# Fitting a nanobody to a PIN family toxin

A helical glutamine stands out on this target, the PIN family toxin of a toxin-antitoxin system from Pseudomonadota: the starting nanobody gathers threonine, serine and aspartate from its CDR2 loop around it. Every structure here is a computed model, and every binding outcome is a prediction rather than a measurement.

Target sequence: MRIVVDTNVFVSAALKDKSLPSIALHLTTQRAVLLKSVATEKQLLEVIARPYLASLIAAATSDWFKQLMAKAELVSITEKIAACRDTTDDKFLELAVNGHADFILTGDADLLVLNPFRGIPIVAPATFVQGASR

Starting nanobody: QVQLQESGGGLVQAGGSLRLSCAASGSTFSTASLGWYRQAPGKEREFVATITSDGYTAYADSVKGRFTISRDNAKNTVYLQMNSLKPEDTAVYYCAVFRLGVGANGFFYFYWGQGTQVTVSS

Numbering runs sequentially along each chain, without an antibody scheme, making that glutamine target Gln30. All changes are in the binder. Each step is compared with the baseline, the best design so far, and its changes carry forward only if it improves on that design.

## Step 1

Q: What verdict would you give Thr57Asp and Phe110Arg for binding the target?

A: Favourable; predicted binding goes up, and both join the baseline. In CDR2, Asp57 keeps the backbone hydrogen bond to target Lys18 and adds a salt bridge with it. In CDR3, Phe110 only grazed target Phe128 and Gly131, whereas Arg110 hydrogen-bonds to the backbone of target Val129. Either new polar contact could explain the gain.

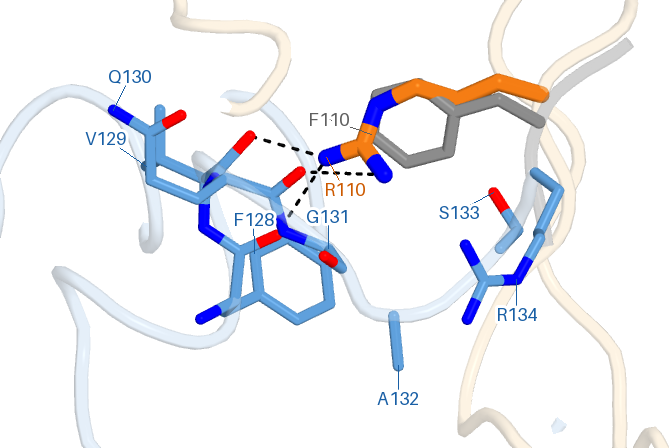
Phe110Arg near target Phe128, Val129 and Gly131, with the old side chain gray, the new one orange and target residues blue. Throughout, dashed lines are the polar contacts of just the one model drawn; the description keeps to bonds found in a majority of the models.

## Step 2

Q: In the computational model, do Ala58Gln and Arg110Asn tighten or loosen the complex?

A: They loosen it greatly, leaving no reliable placement. In the baseline, CDR2's Ala58 rests against target Lys18 and Ile23, and Arg110 reaches the target backbone. Glutamine may crowd the first spot, or asparagine may fall short of the second.

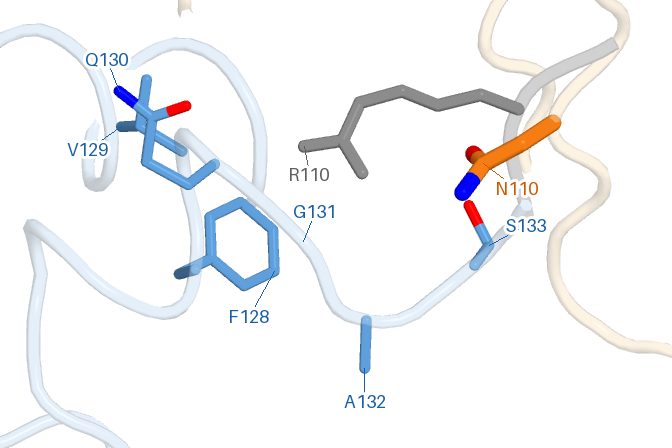
Arg110Asn overlaid on the earlier pose, near target Phe128 and Val129.

## Step 3

Q: Relative to the baseline, would Thr28Asn, Asn105Gly and Phe107Pro be expected to raise or lower binding?

A: Raise it, most likely, and all are kept. In CDR3, Phe107 lay against target Phe103, Pro121 and Val123; Pro107 retains only Phe103, while Gly105 newly brushes target Ser133. CDR1 position 28 makes no lasting contact either way. The contacts don't explain the gain, though proline and glycine may favour a useful loop shape.

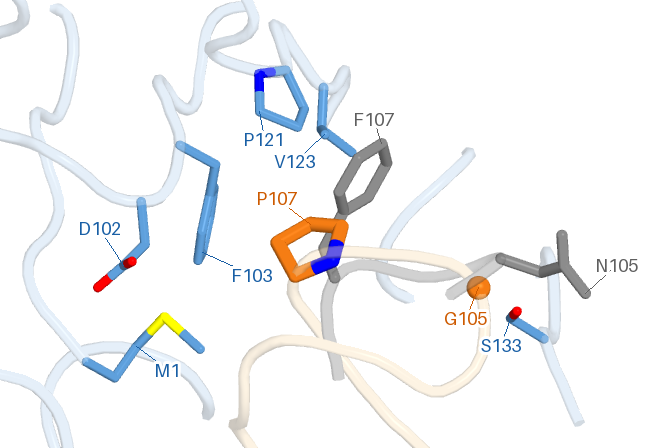
Phe107Pro and Asn105Gly with target Phe103, Pro121, Val123 and Ser133.

## Step 4

Q: What happens to binding when the binder carries Thr31Asp, Ala58Gly and Ala104Gly?

A: Predicted binding stays about level, so the baseline stands. CDR1's Thr31 hydrogen-bonded to target Arg31; Asp31 makes a backbone hydrogen bond and a salt bridge there. Gly58 loses most of alanine's packing against target Lys18 and Ile23, and CDR3's Gly104 loses a faint touch on target Ser133. Gains and losses may cancel.

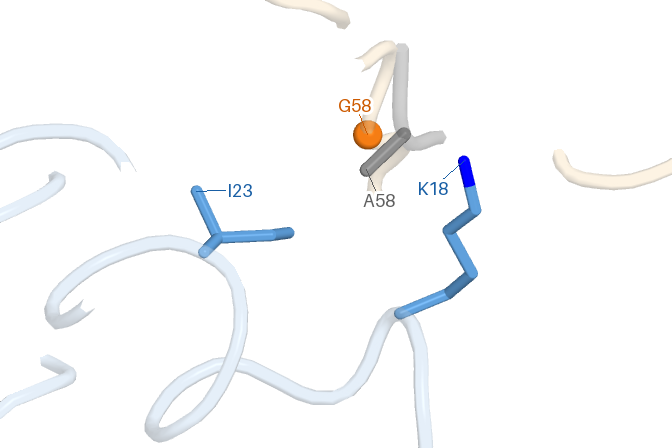
Ala58Gly beside target Lys18 and Ile23.

## Step 5

Q: What verdict would you give Tyr56Trp, Ala58Gln and Pro107Trp?

A: Strongly unfavourable; predicted binding drops, and the model cannot place the binder reliably. CDR2's Tyr56 normally lies against target Lys18, Ile23 and His26, hydrogen-bonding to target Ser22 and the Lys18 backbone. Tryptophan lacks its hydroxyl, and every change adds bulk at an existing contact, so crowding is plausible.

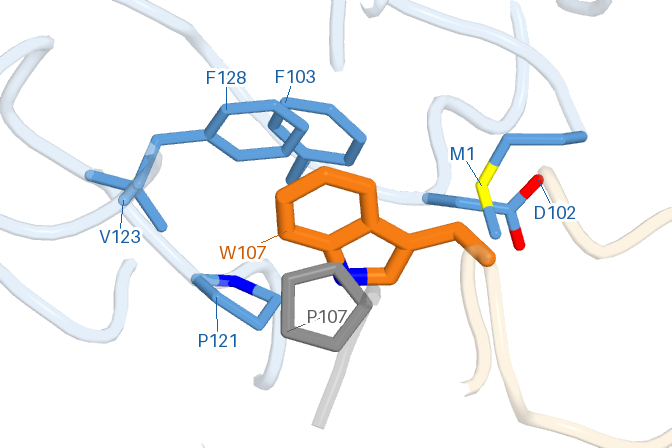
Pro107Trp overlaid on the earlier pose, near target Met1, Phe103 and Val123.

## Step 6

Q: Do Thr52Arg, Ser53Thr and Ala58Asn tighten or loosen the modelled complex?

A: They loosen it, and the binder docks differently. Thr52 and Ser53 formerly met target Gln30, and Ala58 met target Lys18 and Ile23. Now Arg52 hydrogen-bonds to the target backbone at Ala14, Leu15 and Leu56, Asn58 does so at Ser55, and Thr53 skims target Lys16. The larger CDR2 side chains may not fit the original site.

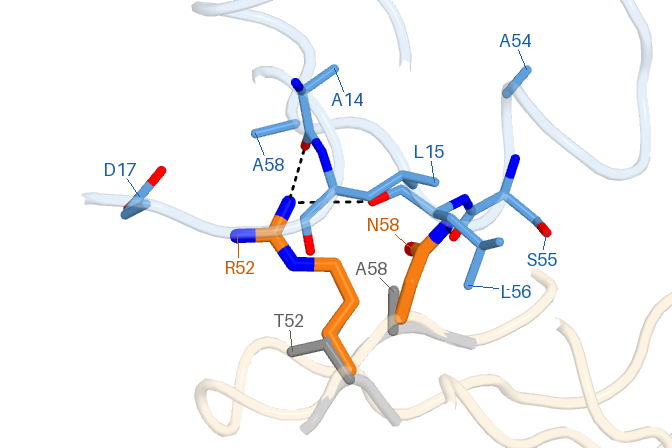
Thr52Arg and Ala58Asn near target Ala14, Leu15, Ser55 and Leu56, with the old binder overlaid on the new pose.

## Step 7

Q: Would Thr52Ile, Tyr56Leu and Phe108Ile be expected to raise or lower binding?

A: Lower it sharply, most likely, with no dependable arrangement emerging. Leucine cannot reproduce Tyr56's side-chain hydrogen bonding, Ile52 removes a hydroxyl beside target Gln30, and CDR3's Ile108 removes the ring that met target Phe128. Aliphatic groups seem poor substitutes, though their separate effects are unknown.

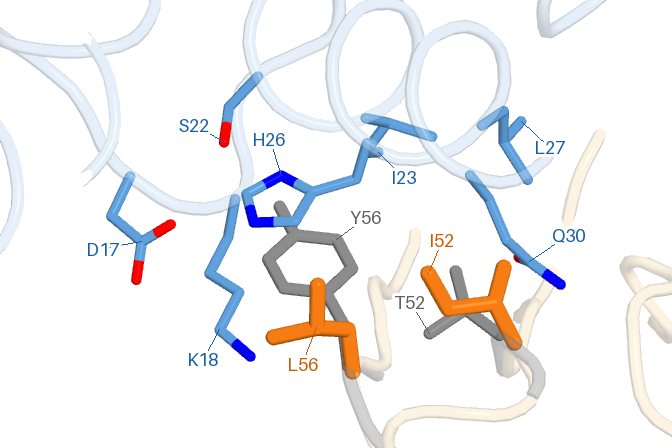
Tyr56Leu and Thr52Ile overlaid on the earlier pose, near target Ser22, His26 and Gln30.

## Step 8

Q: What happens to binding with Thr31Asp, Arg99Asp and Val102Glu?

A: Binding is predicted to improve, and all enter the baseline. CDR3's Arg99 had no stable partner, but Asp99 forms a salt bridge with target Arg31. Asp31 loses threonine's hydrogen bond to that arginine, and CDR3 position 102 stays out of contact. Each change makes the binder more negative, which may suit this basic patch, so the bridge cannot take sole credit.

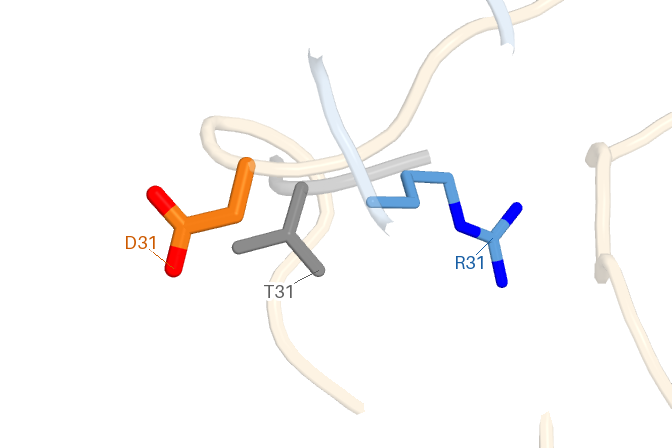
The binder's Thr31Asp with target Arg31.

## Step 9

Q: How would you judge Ala58Met, Val97Leu and Phe98Ile for binding?

A: Very unfavourable; computed binding falls steeply, with no trustworthy pose. Methionine may be too long where Ala58 meets target Ile23, and isoleucine may not replace the packing of CDR3's Phe98 against target Leu27. The binder's Val97 has no lasting target contact, so any effect there is probably indirect.

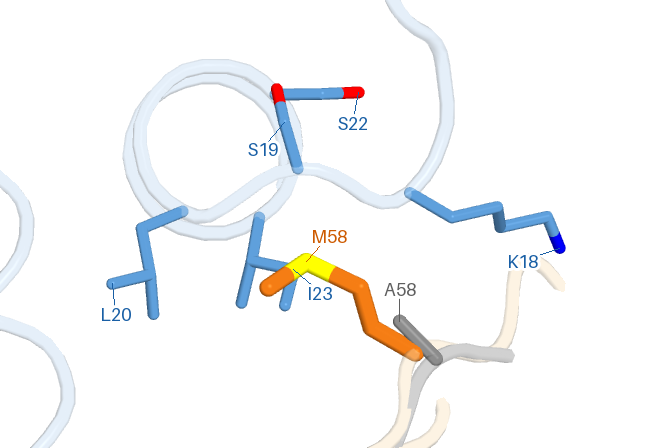
Ala58Met overlaid on the earlier pose, near target Lys18 and Ile23.

## Step 10

Q: In the model, do Tyr56Pro and Pro107Asp tighten or loosen the complex?

A: They loosen it severely, and the binder's position becomes uncertain. Pro56 removes the ring and hydroxyl that engaged the target around Ser22 and His26, and constrains the backbone. Asp107 puts a charge where proline met hydrophobic target Phe103. Either could be costly.

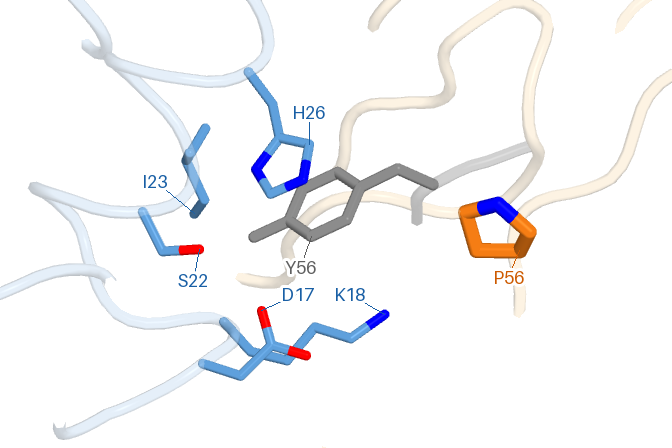
Tyr56Pro overlaid on the earlier pose, near target Lys18, Ser22, Ile23 and His26.

## Step 11

Q: Would Leu100Gln and Gly105Ala be expected to raise or lower binding?

A: Neither; predicted binding is about unchanged, and the baseline stays. CDR3's Leu100 nestled against target Met1, Thr28 and Phe128, whereas Gln100 merely brushes target Arg31. Binder position 105 has no steady partner in either design. The contacts don't explain why the lost packing is tolerated.

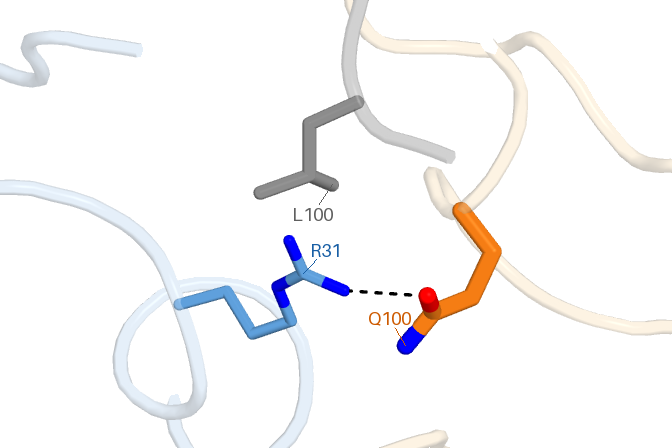
Leu100Gln near target Arg31, with the old binder overlaid on the new pose.

## Step 12

Q: What happens to binding when the binder carries Asp57Thr, Asp99Glu and Pro107Phe?

A: Predicted binding deteriorates greatly. Thr57 keeps the backbone bond to target Lys18 but loses the salt bridge, while Glu99 still pairs with target Arg31. Phe107 spreads beyond target Phe103 to Met1, Pro121 and Val123. Elsewhere, binder Ser33 gains a hydrogen bond to target Gln30, Phe47 loses its backbone bond to target Gln130, and Phe108 leaves target Val123. The lost bridge or a shifted CDR3 may outweigh the added contacts.

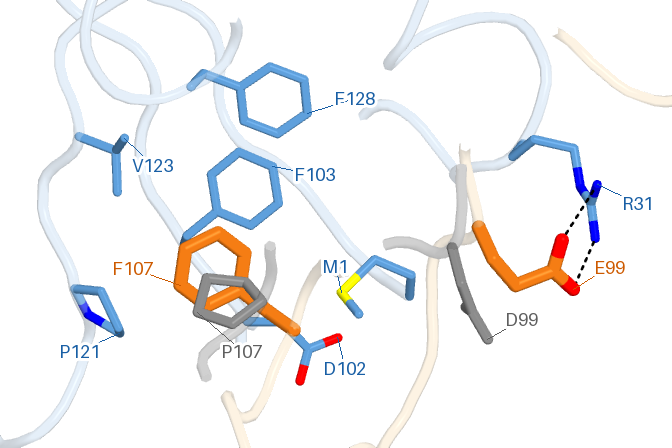
Pro107Phe and Asp99Glu with target Met1, Arg31, Phe103 and Val123.

## Step 13

Q: What verdict would you give Asp57Thr, Ala104Gly and Arg110Tyr?

A: Strongly unfavourable; predicted binding goes far down. Tyr110 preserves arginine's hydrogen bond, which in this baseline goes to the backbone of target Phe128, and adds packing against target Gly131. Binder position 104 remains unengaged. Thr57 again loses the salt bridge to target Lys18, making that loss the leading suspect.

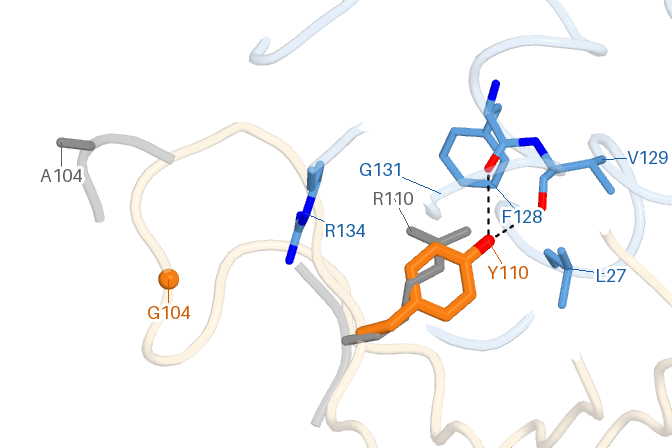
Arg110Tyr and Ala104Gly with target Phe128, Val129 and Gly131.

## Step 14

Q: Do Val97Gln, Asp99Glu and Pro107Ile tighten or loosen the modelled complex?

A: They loosen it drastically, and no convincing pose remains. Glu99 could still reach target Arg31 in step 12, although that design also fared badly. Ile107 gives up proline's rigidity beside target Phe103, and polar Gln97 might disturb the base of CDR3. The cause is unresolved.

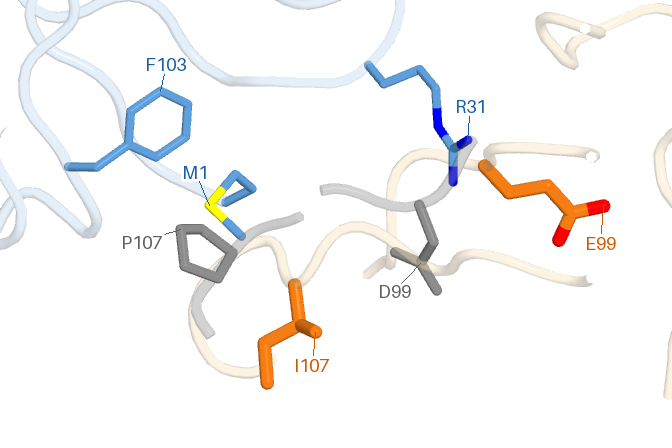
Pro107Ile and Asp99Glu overlaid on the earlier pose, near target Met1, Arg31 and Phe103.

## Step 15

Q: Would Ala58Gly, Pro107Ile and Arg110Asp be expected to raise or lower binding?

A: Lower it a great deal, most likely, leaving the docking uncertain. Aspartate's side chain cannot donate arginine's hydrogen bond to the backbone of target Phe128, and Pro107 is lost again. Gly58 trims the contact with target Ile23, but was tolerated in step 4, so the other changes look likelier causes.

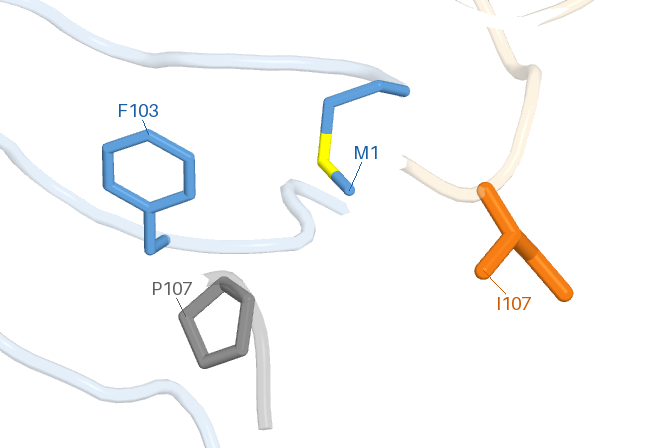
Pro107Ile overlaid on the earlier pose, near target Met1 and Phe103.

## Step 16

Q: What happens to binding with Ser53Leu, Ala58Leu and Leu100Met?

A: Binding is predicted to deteriorate sharply, without a credible placement. Leu53 cannot make serine's hydrogen bond to target Gln30, and both new leucines may crowd CDR2. Met100 stays hydrophobic where leucine met target Met1, Thr28 and Phe128, and seems the mildest change.

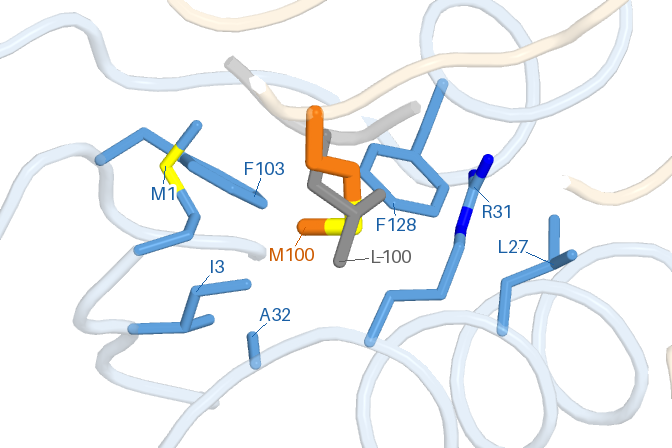
Leu100Met with target Met1, Leu27, Arg31 and Phe128.

## Step 17

Q: How would you judge Ser53Ala and Phe108Trp for binding?

A: Neutral; predicted binding is roughly flat, and neither is kept. Ala53 trades the hydrogen bond to target Gln30 for a light touch. Trp108 retains phenylalanine's packing against target Val123 and Phe128, though not Gly131. Unless the effects offset each other, the serine hydroxyl is dispensable and either aromatic ring serves.

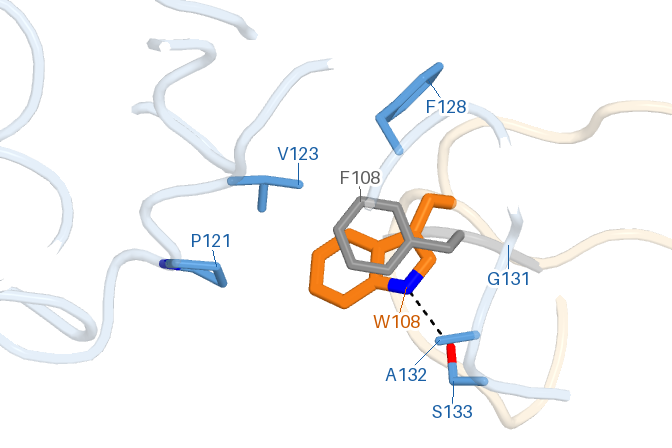
Phe108Trp with target Val123, Phe128 and Gly131.

## Step 18

Q: In the model, do Tyr56Arg, Asp57Gly and Phe98Asp tighten or loosen the complex?

A: They loosen it greatly, and no reliable complex forms. Arg56 replaces tyrosine's ring with a positive charge near target Lys18, just as Gly57 removes that lysine's acidic partner. Asp98 offers a charge where phenylalanine covered nonpolar target Leu27. Each is a plausible mismatch.

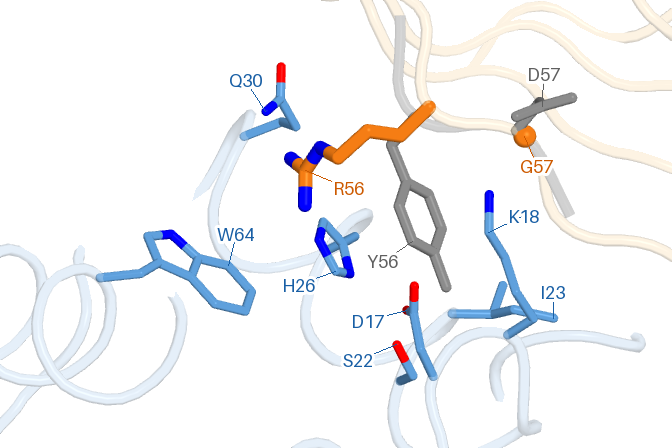
Tyr56Arg and Asp57Gly overlaid on the earlier pose, near target Lys18, Ser22 and His26.

## What this target wants

The best design is the baseline from step 8, carrying Thr28Asn, Thr31Asp, Thr57Asp, Arg99Asp, Val102Glu, Asn105Gly, Phe107Pro and Phe110Arg. It is predicted to bind far better than the start, with moderate confidence in its modelled interface.

Final sequence: QVQLQESGGGLVQAGGSLRLSCAASGSNFSDASLGWYRQAPGKEREFVATITSDGYDAYADSVKGRFTISRDNAKNTVYLQMNSLKPEDTAVYYCAVFDLGEGAGGPFYRYWGQGTQVTVSS

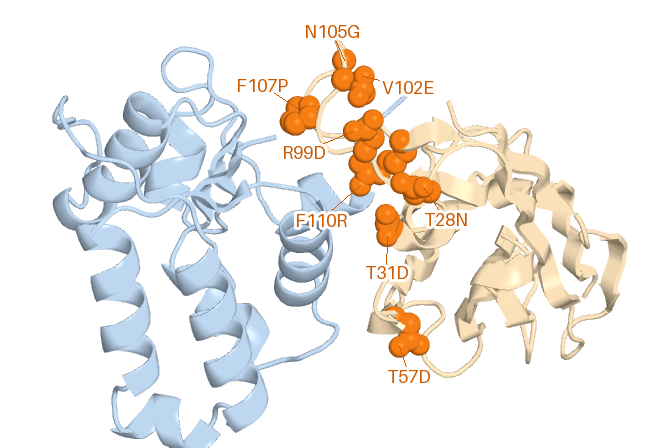
The whole final complex, with the target pale blue, the binder pale orange and side chains that differ from the start as orange spheres.

Because changes always come in groups, lessons about single positions are inferences. The predictions favour acidic partners for the target's basic residues: Asp57 for target Lys18, the better-supported case, and Asp99 for target Arg31. In CDR2 they favour Tyr56 against target Ser22, Ile23 and His26, a small residue at 58, and compact side chains at 52 to 54 around target Gln30.

In CDR3 they favour Phe98 on target Leu27, Pro107 on target Phe103, an aromatic at 108 on target Val123 and Phe128, and a long hydrogen-bond donor such as Arg110 reaching the target backbone. Binder position 100 appears to accept leucine or glutamine. Framework Tyr37, Arg45 and Phe47, never varied, hold the target around Val129 and Gln130.

The predictions argue against bulk at binder positions 52, 53 and 58, replacing Tyr56, Phe98 or Pro107, shortening Arg110 to asparagine or aspartate, and removing the charge of Asp57.